Q: The target is a DUF2188 domain-containing protein from Amycolatopsis: MAEGDVQTFYSERDGKWKNQVEGRKRASSTSDTKAEAQQAGRELAKNRGVTHVVRKKDGEIAETHDYS

The starting antibody Fv is: VH: EVQLVESGGGLVQPGGSLRLSCAASGFIVSKFILDWVRQAPGKGLEWVADVEPLLNSEIYNQRFKGRFTLSVDRSKNTLYLQMNSLRAEDTAVYYCARKIFSNGAMDYWGQGTLVTVSS VL: DIQMTQSPSSLSASVGDRVTITCKASQDIDEYLAWYQQKPGKAPKLLIYSADLLATGVPSRFSGSGSGTDFTLTISSLQPEDFATYYCQQADDTSTTFGQGTKVEIK

Structure prediction before any mutation:
Amino acid sequence: MAEGDVQTFYSERDGKWKNQVEGRKRASSTSDTKAEAQQAGRELAKNRGVTHVVRKKDGEIAETHDYS
Amino acid sequence: EVQLVESGGGLVQPGGSLRLSCAASGFIVSKFILDWVRQAPGKGLEWVADVEPLLNSEIYNQRFKGRFTLSVDRSKNTLYLQMNSLRAEDTAVYYCARKIFSNGAMDYWGQGTLVTVSS
Amino acid sequence: DIQMTQSPSSLSASVGDRVTITCKASQDIDEYLAWYQQKPGKAPKLLIYSADLLATGVPSRFSGSGSGTDFTLTISSLQPEDFATYYCQQADDTSTTFGQGTKVEIK
């Protein structure tokens, strides 16, 4: 996982879907649904020119998209 | 049902090599973070390394850097730990575990495989 | 590496007692702390993740608290099956670190 890549994942602690930039501790965005978080994460990754990783609730990688 | 089964432990002489296997079922190994954790007899838990194969991410405890190498065979859904230049202090039970991405906890563990490094 | 220090190293208690185990991190790890139970000859079992969230199937007598550097595992009413060694684990760094363990013996 390269620094700067975007991950879309579920936080059971917060009950929210999150987008996080690899190398940062705080989420860039949170959403109630996977679809909303995934769309926001895709736009973030596209704007940054990095890879977007989308995870299922159990942590399984569901999708990866390289926008570099 | 998620299961992890370690194998390949045994008796080996100092300076020798051994390859441990962690066969997974109920999930696709390459899409998760998997860890090796060891425990010397009568001692605590010590993290060895983790890997997320699909993302080409391998992180090692620096104590084992250069001696231990992770690999994955996707066709067998199996994680390996190649251990080289073994020493008496490497004697331990070696566990395979699955790490949860969002919180870093290990919710599934194998039964462990014993490695004994002795003359 | 982040060092994790558990206290006490061991303790003896009676069935029904409230047992408290602490774990201190050498630096701020926010809530990224897990607790494990390990019985002799068995693999560790996840009890608590994210400092205070109970893992699936873990009895409610187990609870966790803390954030930052100081964390606590509490067993509200010790049962005979709770005889075990307990480990904390930090998950805030790319490397992973366990505490040295706390052995709980039942009188």
């Amino acid at each position: 996982m390269a620094e700067g890549d975007v991950q879309t994942f579920y936080s059971e602690r917060d009950g929210k879907w999150k987008n996080q930039v690899e190398g940062r501790k705080r989420a860039s965005s949170t959403s109630d649904t996977k679809a909303e978080a995934q769309q926001a994460g895709r736009e973030l990754a596209k704007n940054r020119g990095v890879t977007h990783v989308v995870r299922k609730k159990d942590g399984e990688i569901a999708e990866t998209h390289d926008y570099s | 049902e998620v299961q992890l089964v370690e194998s390949g432990g045994g008796l080996v002489q100092p300076g020798g090599s051994l390859r441990l296997s962690c066969a997974a079922s109920g999930f696709i190994v390459s899409k998760f973070i998997l860890d090796w954790v060891r425990q010397a007899p009568g001692k605590g838990l010590e993290w060895v390394a983790d890997v997320e194969p699909l993302l080409n991410s391998e992180i090692y405890n620096q104590r084992f850097k250069g001696r231990f190498t992770l690999s994955v065979d996707r066709s067998k859904n199996t994680l390996y730990l190649q251990m080289n230049s073994l020493r008496a202090e490497d004697t331990a039970v070696y566990y395979c575990a699955r790490k949860i991405f969002s919180n870093g906890a290990m919710d599934y563990w194998g039964q462990g495989t014993l490695v004994t490094v002795s003359s | 590496d982040i060092q994790m220090t558990q206290s006490p190293s061991s303790l003896s208690a009676s069935v029904g007692d409230r047992v408290t185990i602490t774990c201190k991190a050498s630096q701020d790890i926010d809530e990224y702390l897990a607790w494990y139970q390990q019985k002799p000859g068995k693999a560790p079992k996840l009890l608590i993740y994210s400092a205070d969230l109970l893992a699936t199937g873990v009895p409610s007598r187990f609870s966790g608290s803390g954030s930052g550097t100081d964390f606590t595992l509490t067993i509200s009413s010790l049962q005979p099956e709770d005889f075990a060694t307990y480990y904390c684990q930090q998950a805030d760094d790319t490397s992973t670190t366990f505490g040295q363990g706390t052995k709980v013996e039942i009188k």

A: All structures and binding effects described here are computed, and none is measured.

Q: Numbering each chain sequentially, with H: for heavy and L: for light, what does histidine in place of H:Ile100 do?

A: This CDR-H3 isoleucine has no lasting contact with the target. The design ranks higher and becomes the parent, the basis for further mutations. Histidine hydrogen-bonds to the backbone of target Lys57 and rests against Asp58, so a polar ring probably suits this loop better than a hydrocarbon.

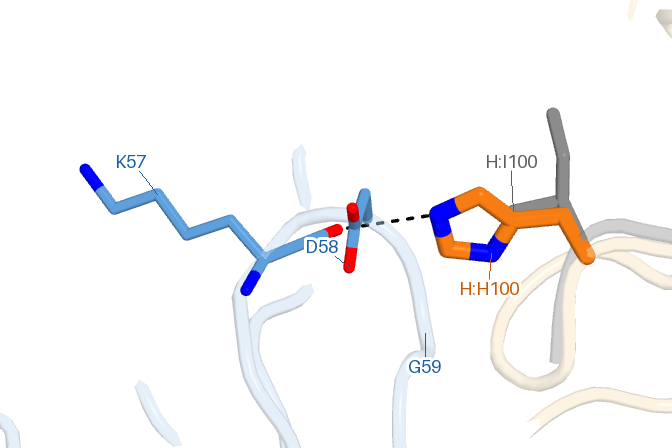
Histidine (orange) in place of H:Ile100 (gray), with target Lys57, Asp58 and Gly59 (blue). The close-ups each come from a single predicted structure, whose polar contacts are dashed; a bond that most other predictions lack is treated as absent in the text.

Q: What about isoleucine in place of H:Ser102, which lies against target Phe9?

A: It is a far poorer predicted binder, so serine stays. No reliable binding arrangement emerges, perhaps because a bulky, branched side chain cannot fit beside that ring.

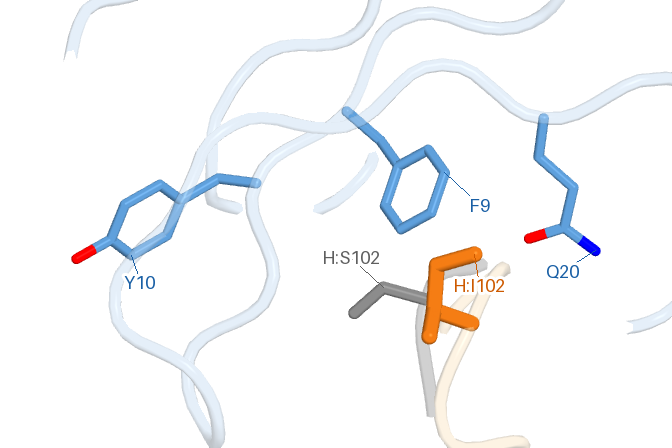
Isoleucine in place of H:Ser102, with target Phe9, Tyr10 and Gln20.

Q: Suppose we combine arginine in place of H:Ser30, leucine in place of H:Lys31, phenylalanine in place of H:His100 and tyrosine in place of L:Asp92?

A: H:Ser30 has no consistent partner. H:Lys31 touches target Glu60 and shares a backbone hydrogen bond with Ile61, H:His100 holds target Lys57 and Asp58, and L:Asp92 forms a salt bridge with target Lys25. The combination ranks far lower and is dropped. Its placement is uncertain. Phenylalanine cannot make histidine's hydrogen bond, which may contribute, but no single mutation can be blamed.

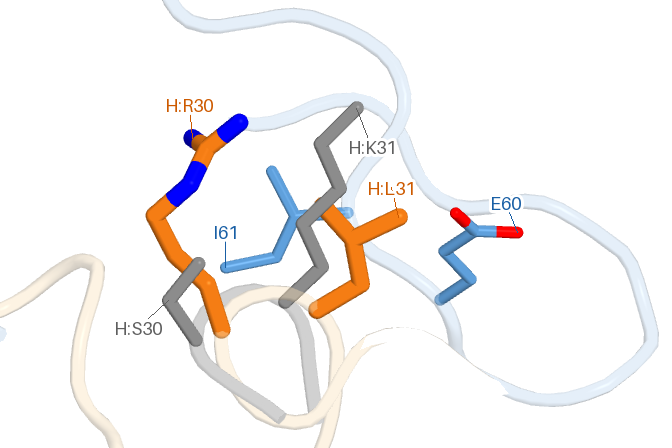
Leucine in place of H:Lys31 and arginine in place of H:Ser30, overlaid on the parent's pose by target Glu60 and Ile61.

Q: And aspartate in place of H:Leu55, with tryptophan in place of L:Glu31?

A: The CDR-H2 leucine nestles against target Met1, Val53 and Ile61, and the CDR-L1 glutamate against target Arg13. The pair is predicted to destabilize the complex, so the parent stands. Tryptophan still meets Arg13, but aspartate only hydrogen-bonds to the Met1 backbone, and neighboring contacts shift. A charge probably suits this hydrophobic patch poorly.

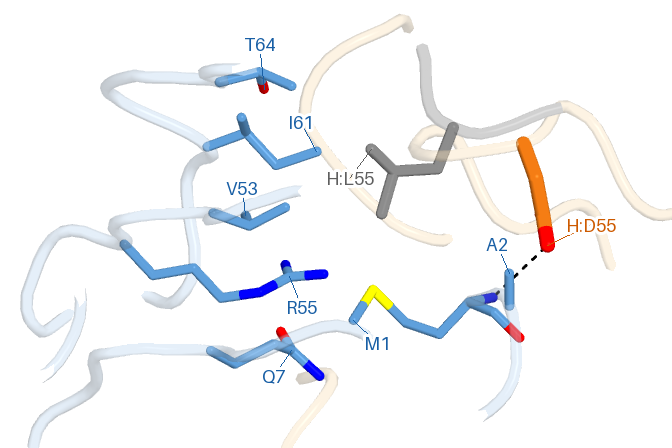
Aspartate in place of H:Leu55, with target Met1, Val53 and Ile61.

Q: What if that tryptophan comes with valine in place of H:Leu55?

A: This also ranks below the parent and is discarded. Valine reaches only target Ile61, suggesting that length matters as well as hydrophobicity. However, the tryptophan, again against target Arg13, could contribute to both losses.

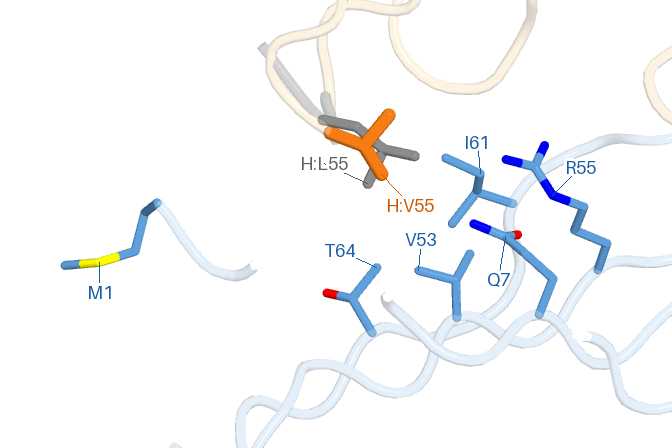
Valine in place of H:Leu55, with target Met1, Val53 and Ile61.

Q: How does lysine in place of H:Phe101 fare?

A: The phenylalanine lies across Gln7, Phe9 and Arg55 on the target's strands. A much weaker binder is expected, and the ring stays. The variant finds no convincing pose. Lysine likely lacks the flat surface needed here and may be repelled by Arg55.

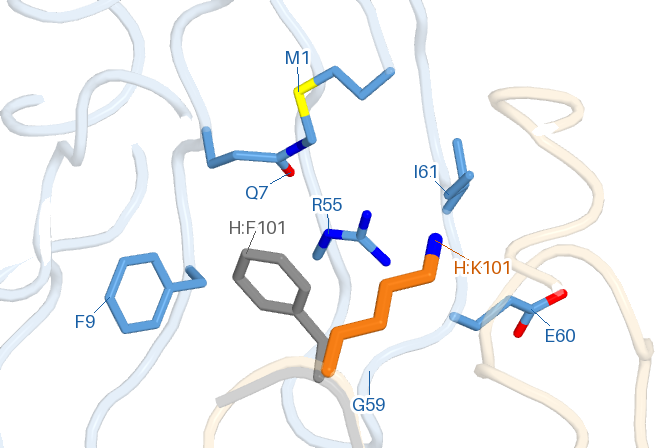
Lysine in place of H:Phe101, overlaid on the parent's pose by target Gln7, Phe9 and Arg55.

Q: In CDR-L2, what about proline in place of L:Ser50 and isoleucine in place of L:Leu53?

A: Both original residues touch target Arg13. The serine adds a backbone hydrogen bond to it, and the leucine also meets target Glu12. The design ranks far lower and is set aside. It cannot be placed reliably, and either proline's constrained backbone or isoleucine's different branching might distort the loop.

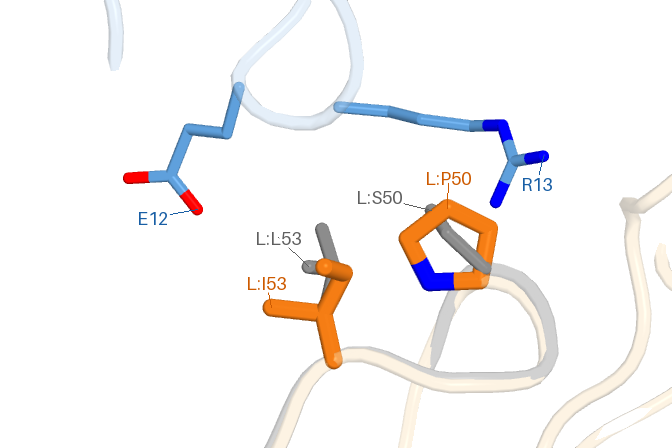
Proline in place of L:Ser50 and isoleucine in place of L:Leu53, overlaid on the parent's pose by target Glu12 and Arg13.

Q: What comes of leucine in place of H:Lys31, lysine in place of H:Asn56, valine in place of L:Ile29 and tyrosine in place of L:Glu31?

A: Of these, only H:Lys31 and L:Glu31 engage the target, the former at Glu60 and Ile61, the latter at Arg13. Predicted binding is about unchanged, and the parent remains. Leucine keeps lysine's contacts and adds packing against Ile61, while tyrosine touches Arg13 and hydrogen-bonds to target Asp14. The other two still lack partners. The contacts don't explain the absence of a gain.

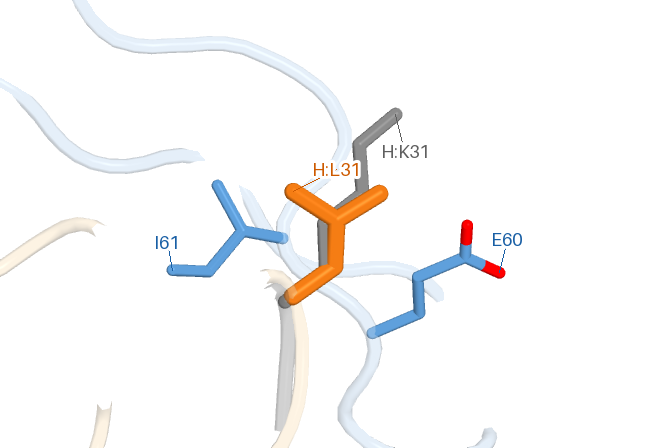
Leucine in place of H:Lys31, with target Glu60 and Ile61.

Q: And lysine in place of H:Ser57, with tyrosine in place of L:Asp92?

A: The serine just grazes target Met1, and the aspartate pairs with target Lys25. Together the mutations are predicted to stabilize the complex, and both enter the parent. Lysine lies along Met1 and forms a salt bridge with target Glu22, while tyrosine trades the Lys25 salt bridge for packing. The new charge pair may drive the gain, but its effect isn't isolated.

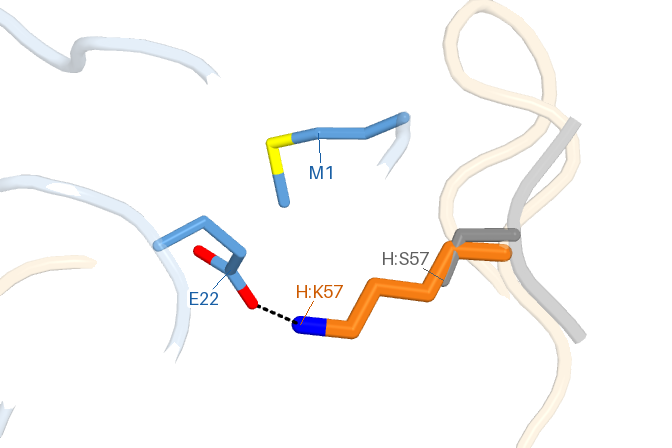
Lysine in place of H:Ser57, with target Met1 and Glu22.

Q: What does leucine in place of H:Lys31, beside target Glu60 and Ile61, do alone?

A: It ranks about level with the new parent and isn't kept. The Glu60 contact and the backbone hydrogen bond to Ile61 both persist, suggesting that lysine's charge matters little.

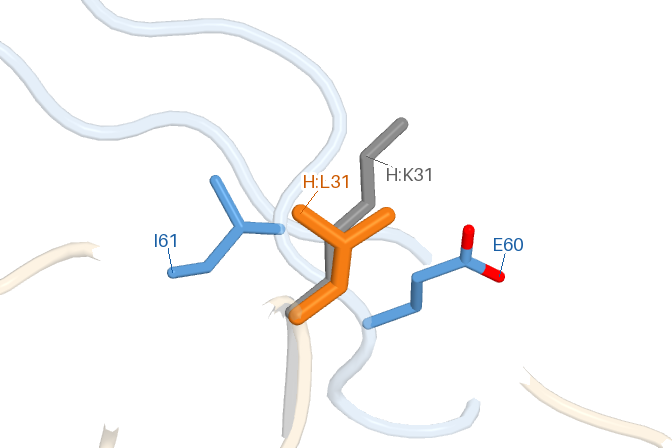
Leucine in place of H:Lys31, beside target Glu60 and Ile61.

Q: And that same leucine plus tyrosine in place of L:Glu31, which touches target Arg13?

A: This is a better predicted binder and the new parent. Leucine now also leans on target Ile61, and tyrosine lies against Arg13, plausibly because aromatic rings suit arginine's flat, charged end. Leucine's neutrality alone points to tyrosine or the pairing. Context seems to matter, since both appear in the earlier design with four mutations and no gain.

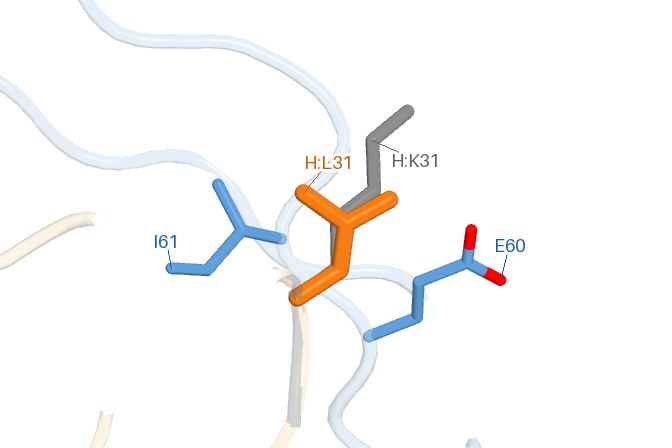
Leucine in place of H:Lys31, near target Glu60 and Ile61.

Q: What about tryptophan in place of H:Leu55 and tyrosine in place of H:Phe101?

A: In this parent, leucine touches target Ile61, and phenylalanine covers target Gln7, Phe9 and Arg55. The design ranks far lower, so neither mutation is retained. Tyrosine keeps the same partners and tryptophan reaches target Met1, Val53, Ile61 and Thr64, though H:Glu52 loses touch with Ile61. The contacts hardly explain so large a drop, but crowding or a buried hydroxyl might.

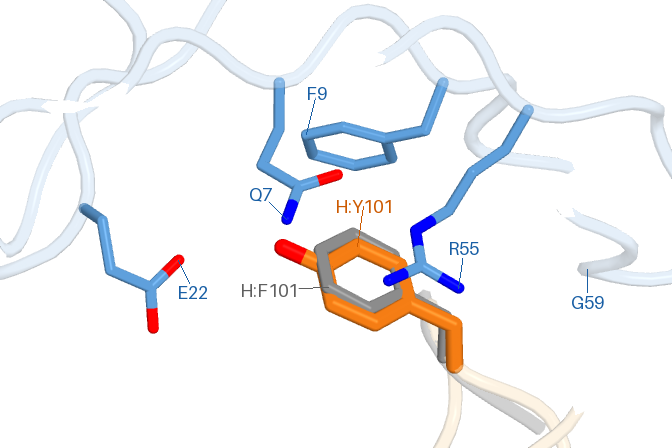
Tyrosine in place of H:Phe101, with target Gln7, Phe9 and Arg55.

Q: How about valine in place of H:Phe101, on that same patch, and valine in place of L:Ser50, beside target Arg13?

A: The prediction is a greatly destabilized complex, and the parent stands. H:Val101 keeps only target Arg55, while L:Val50 touches Arg13 without the backbone hydrogen bond. Either loss could be responsible.

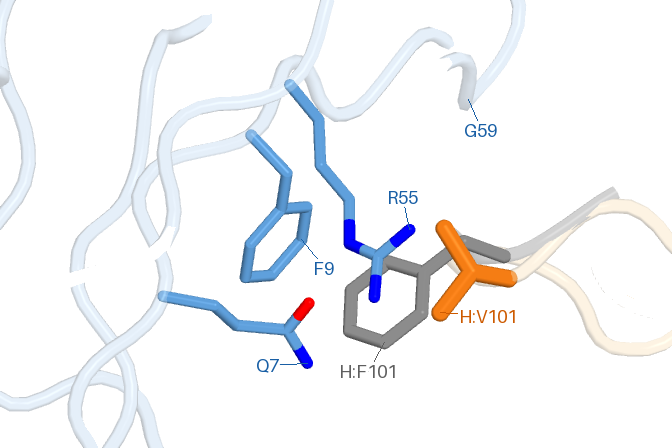
Valine in place of H:Phe101, with target Gln7, Phe9 and Arg55.

Q: What happens with alanine in place of H:Ser102, arginine in place of H:Ala105, serine in place of L:Asp93 and threonine in place of L:Ser95?

A: Only H:Ser102 has regular contacts, touching target Phe9 and hydrogen-bonding to the Tyr10 backbone. The design is expected to be a stronger binder, and all four mutations carry forward. Alanine keeps only the Phe9 contact, arginine forms a salt bridge with target Glu12, and the light-chain pair remains unengaged. The bridge is a plausible cause, though no design isolates it.

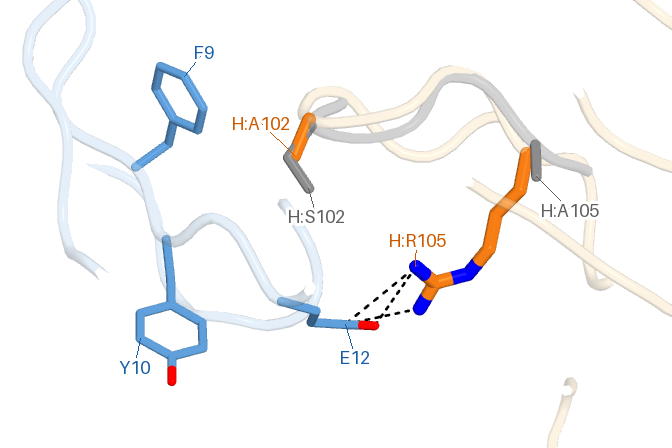
Alanine in place of H:Ser102 and arginine in place of H:Ala105, with target Phe9, Tyr10 and Glu12.

Q: And asparagine in place of H:His100, with serine in place of L:Tyr31?

A: Histidine hydrogen-bonds to the backbone of target Lys57 and Asp58, and tyrosine rests on target Arg13. This poorer predicted binder is not adopted. Asparagine merely brushes histidine's target loop, while serine touches and hydrogen-bonds to Arg13. The lost backbone bonds, the lost tyrosine ring or both may account for it.

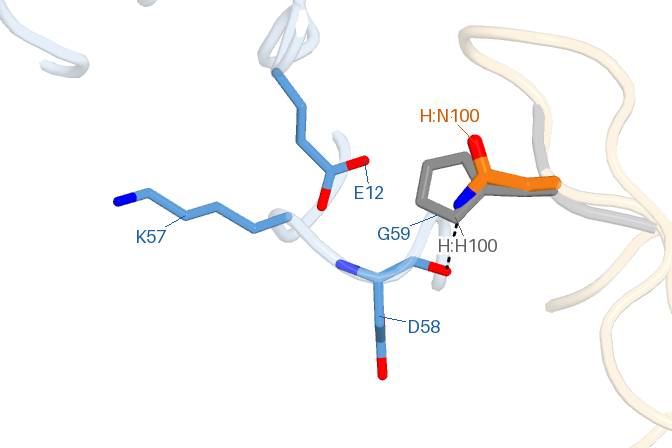
Asparagine in place of H:His100, with target Lys57, Asp58 and Gly59.

Q: Which design is best overall?

A: The one carrying H:Leu31, H:Lys57, H:His100, H:Ala102, H:Arg105, L:Tyr31, L:Tyr92, L:Ser93 and L:Thr95 ranks far higher than the start, with a confidently predicted interface.

Its sequence is: VH: EVQLVESGGGLVQPGGSLRLSCAASGFIVSLFILDWVRQAPGKGLEWVADVEPLLNKEIYNQRFKGRFTLSVDRSKNTLYLQMNSLRAEDTAVYYCARKHFANGRMDYWGQGTLVTVSS VL: DIQMTQSPSSLSASVGDRVTITCKASQDIDYYLAWYQQKPGKAPKLLIYSADLLATGVPSRFSGSGSGTDFTLTISSLQPEDFATYYCQQAYSTTTTFGQGTKVEIK

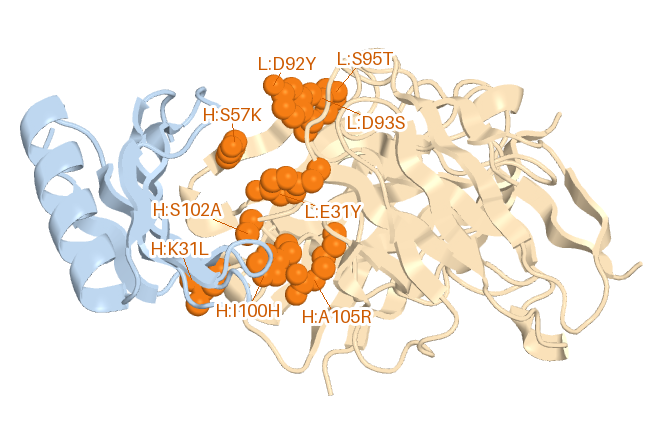
The final complex, with the target pale blue, the binder pale orange and mutated side chains as orange spheres.

Q: What does this target want from a binder?

A: The predictions favor H:Phe101 across target Gln7, Phe9 and Arg55, a small neighbor such as H:Ala102, and H:Leu55 on the hydrophobic patch around target Ile61. Around these, they favor H:His100 bonding to the target's loop backbone, and designs with positive H:Lys57 and H:Arg105 facing target Glu22 and Glu12. Target Arg13 appears well served by aromatic L:Tyr31 alongside L:Ser50 and L:Leu53.

They disfavor replacing H:Phe101 or putting branched bulk at H:102. Judging only from combined mutations, they also disfavor charging or resizing H:Leu55, removing H:His100 and disturbing CDR-L2.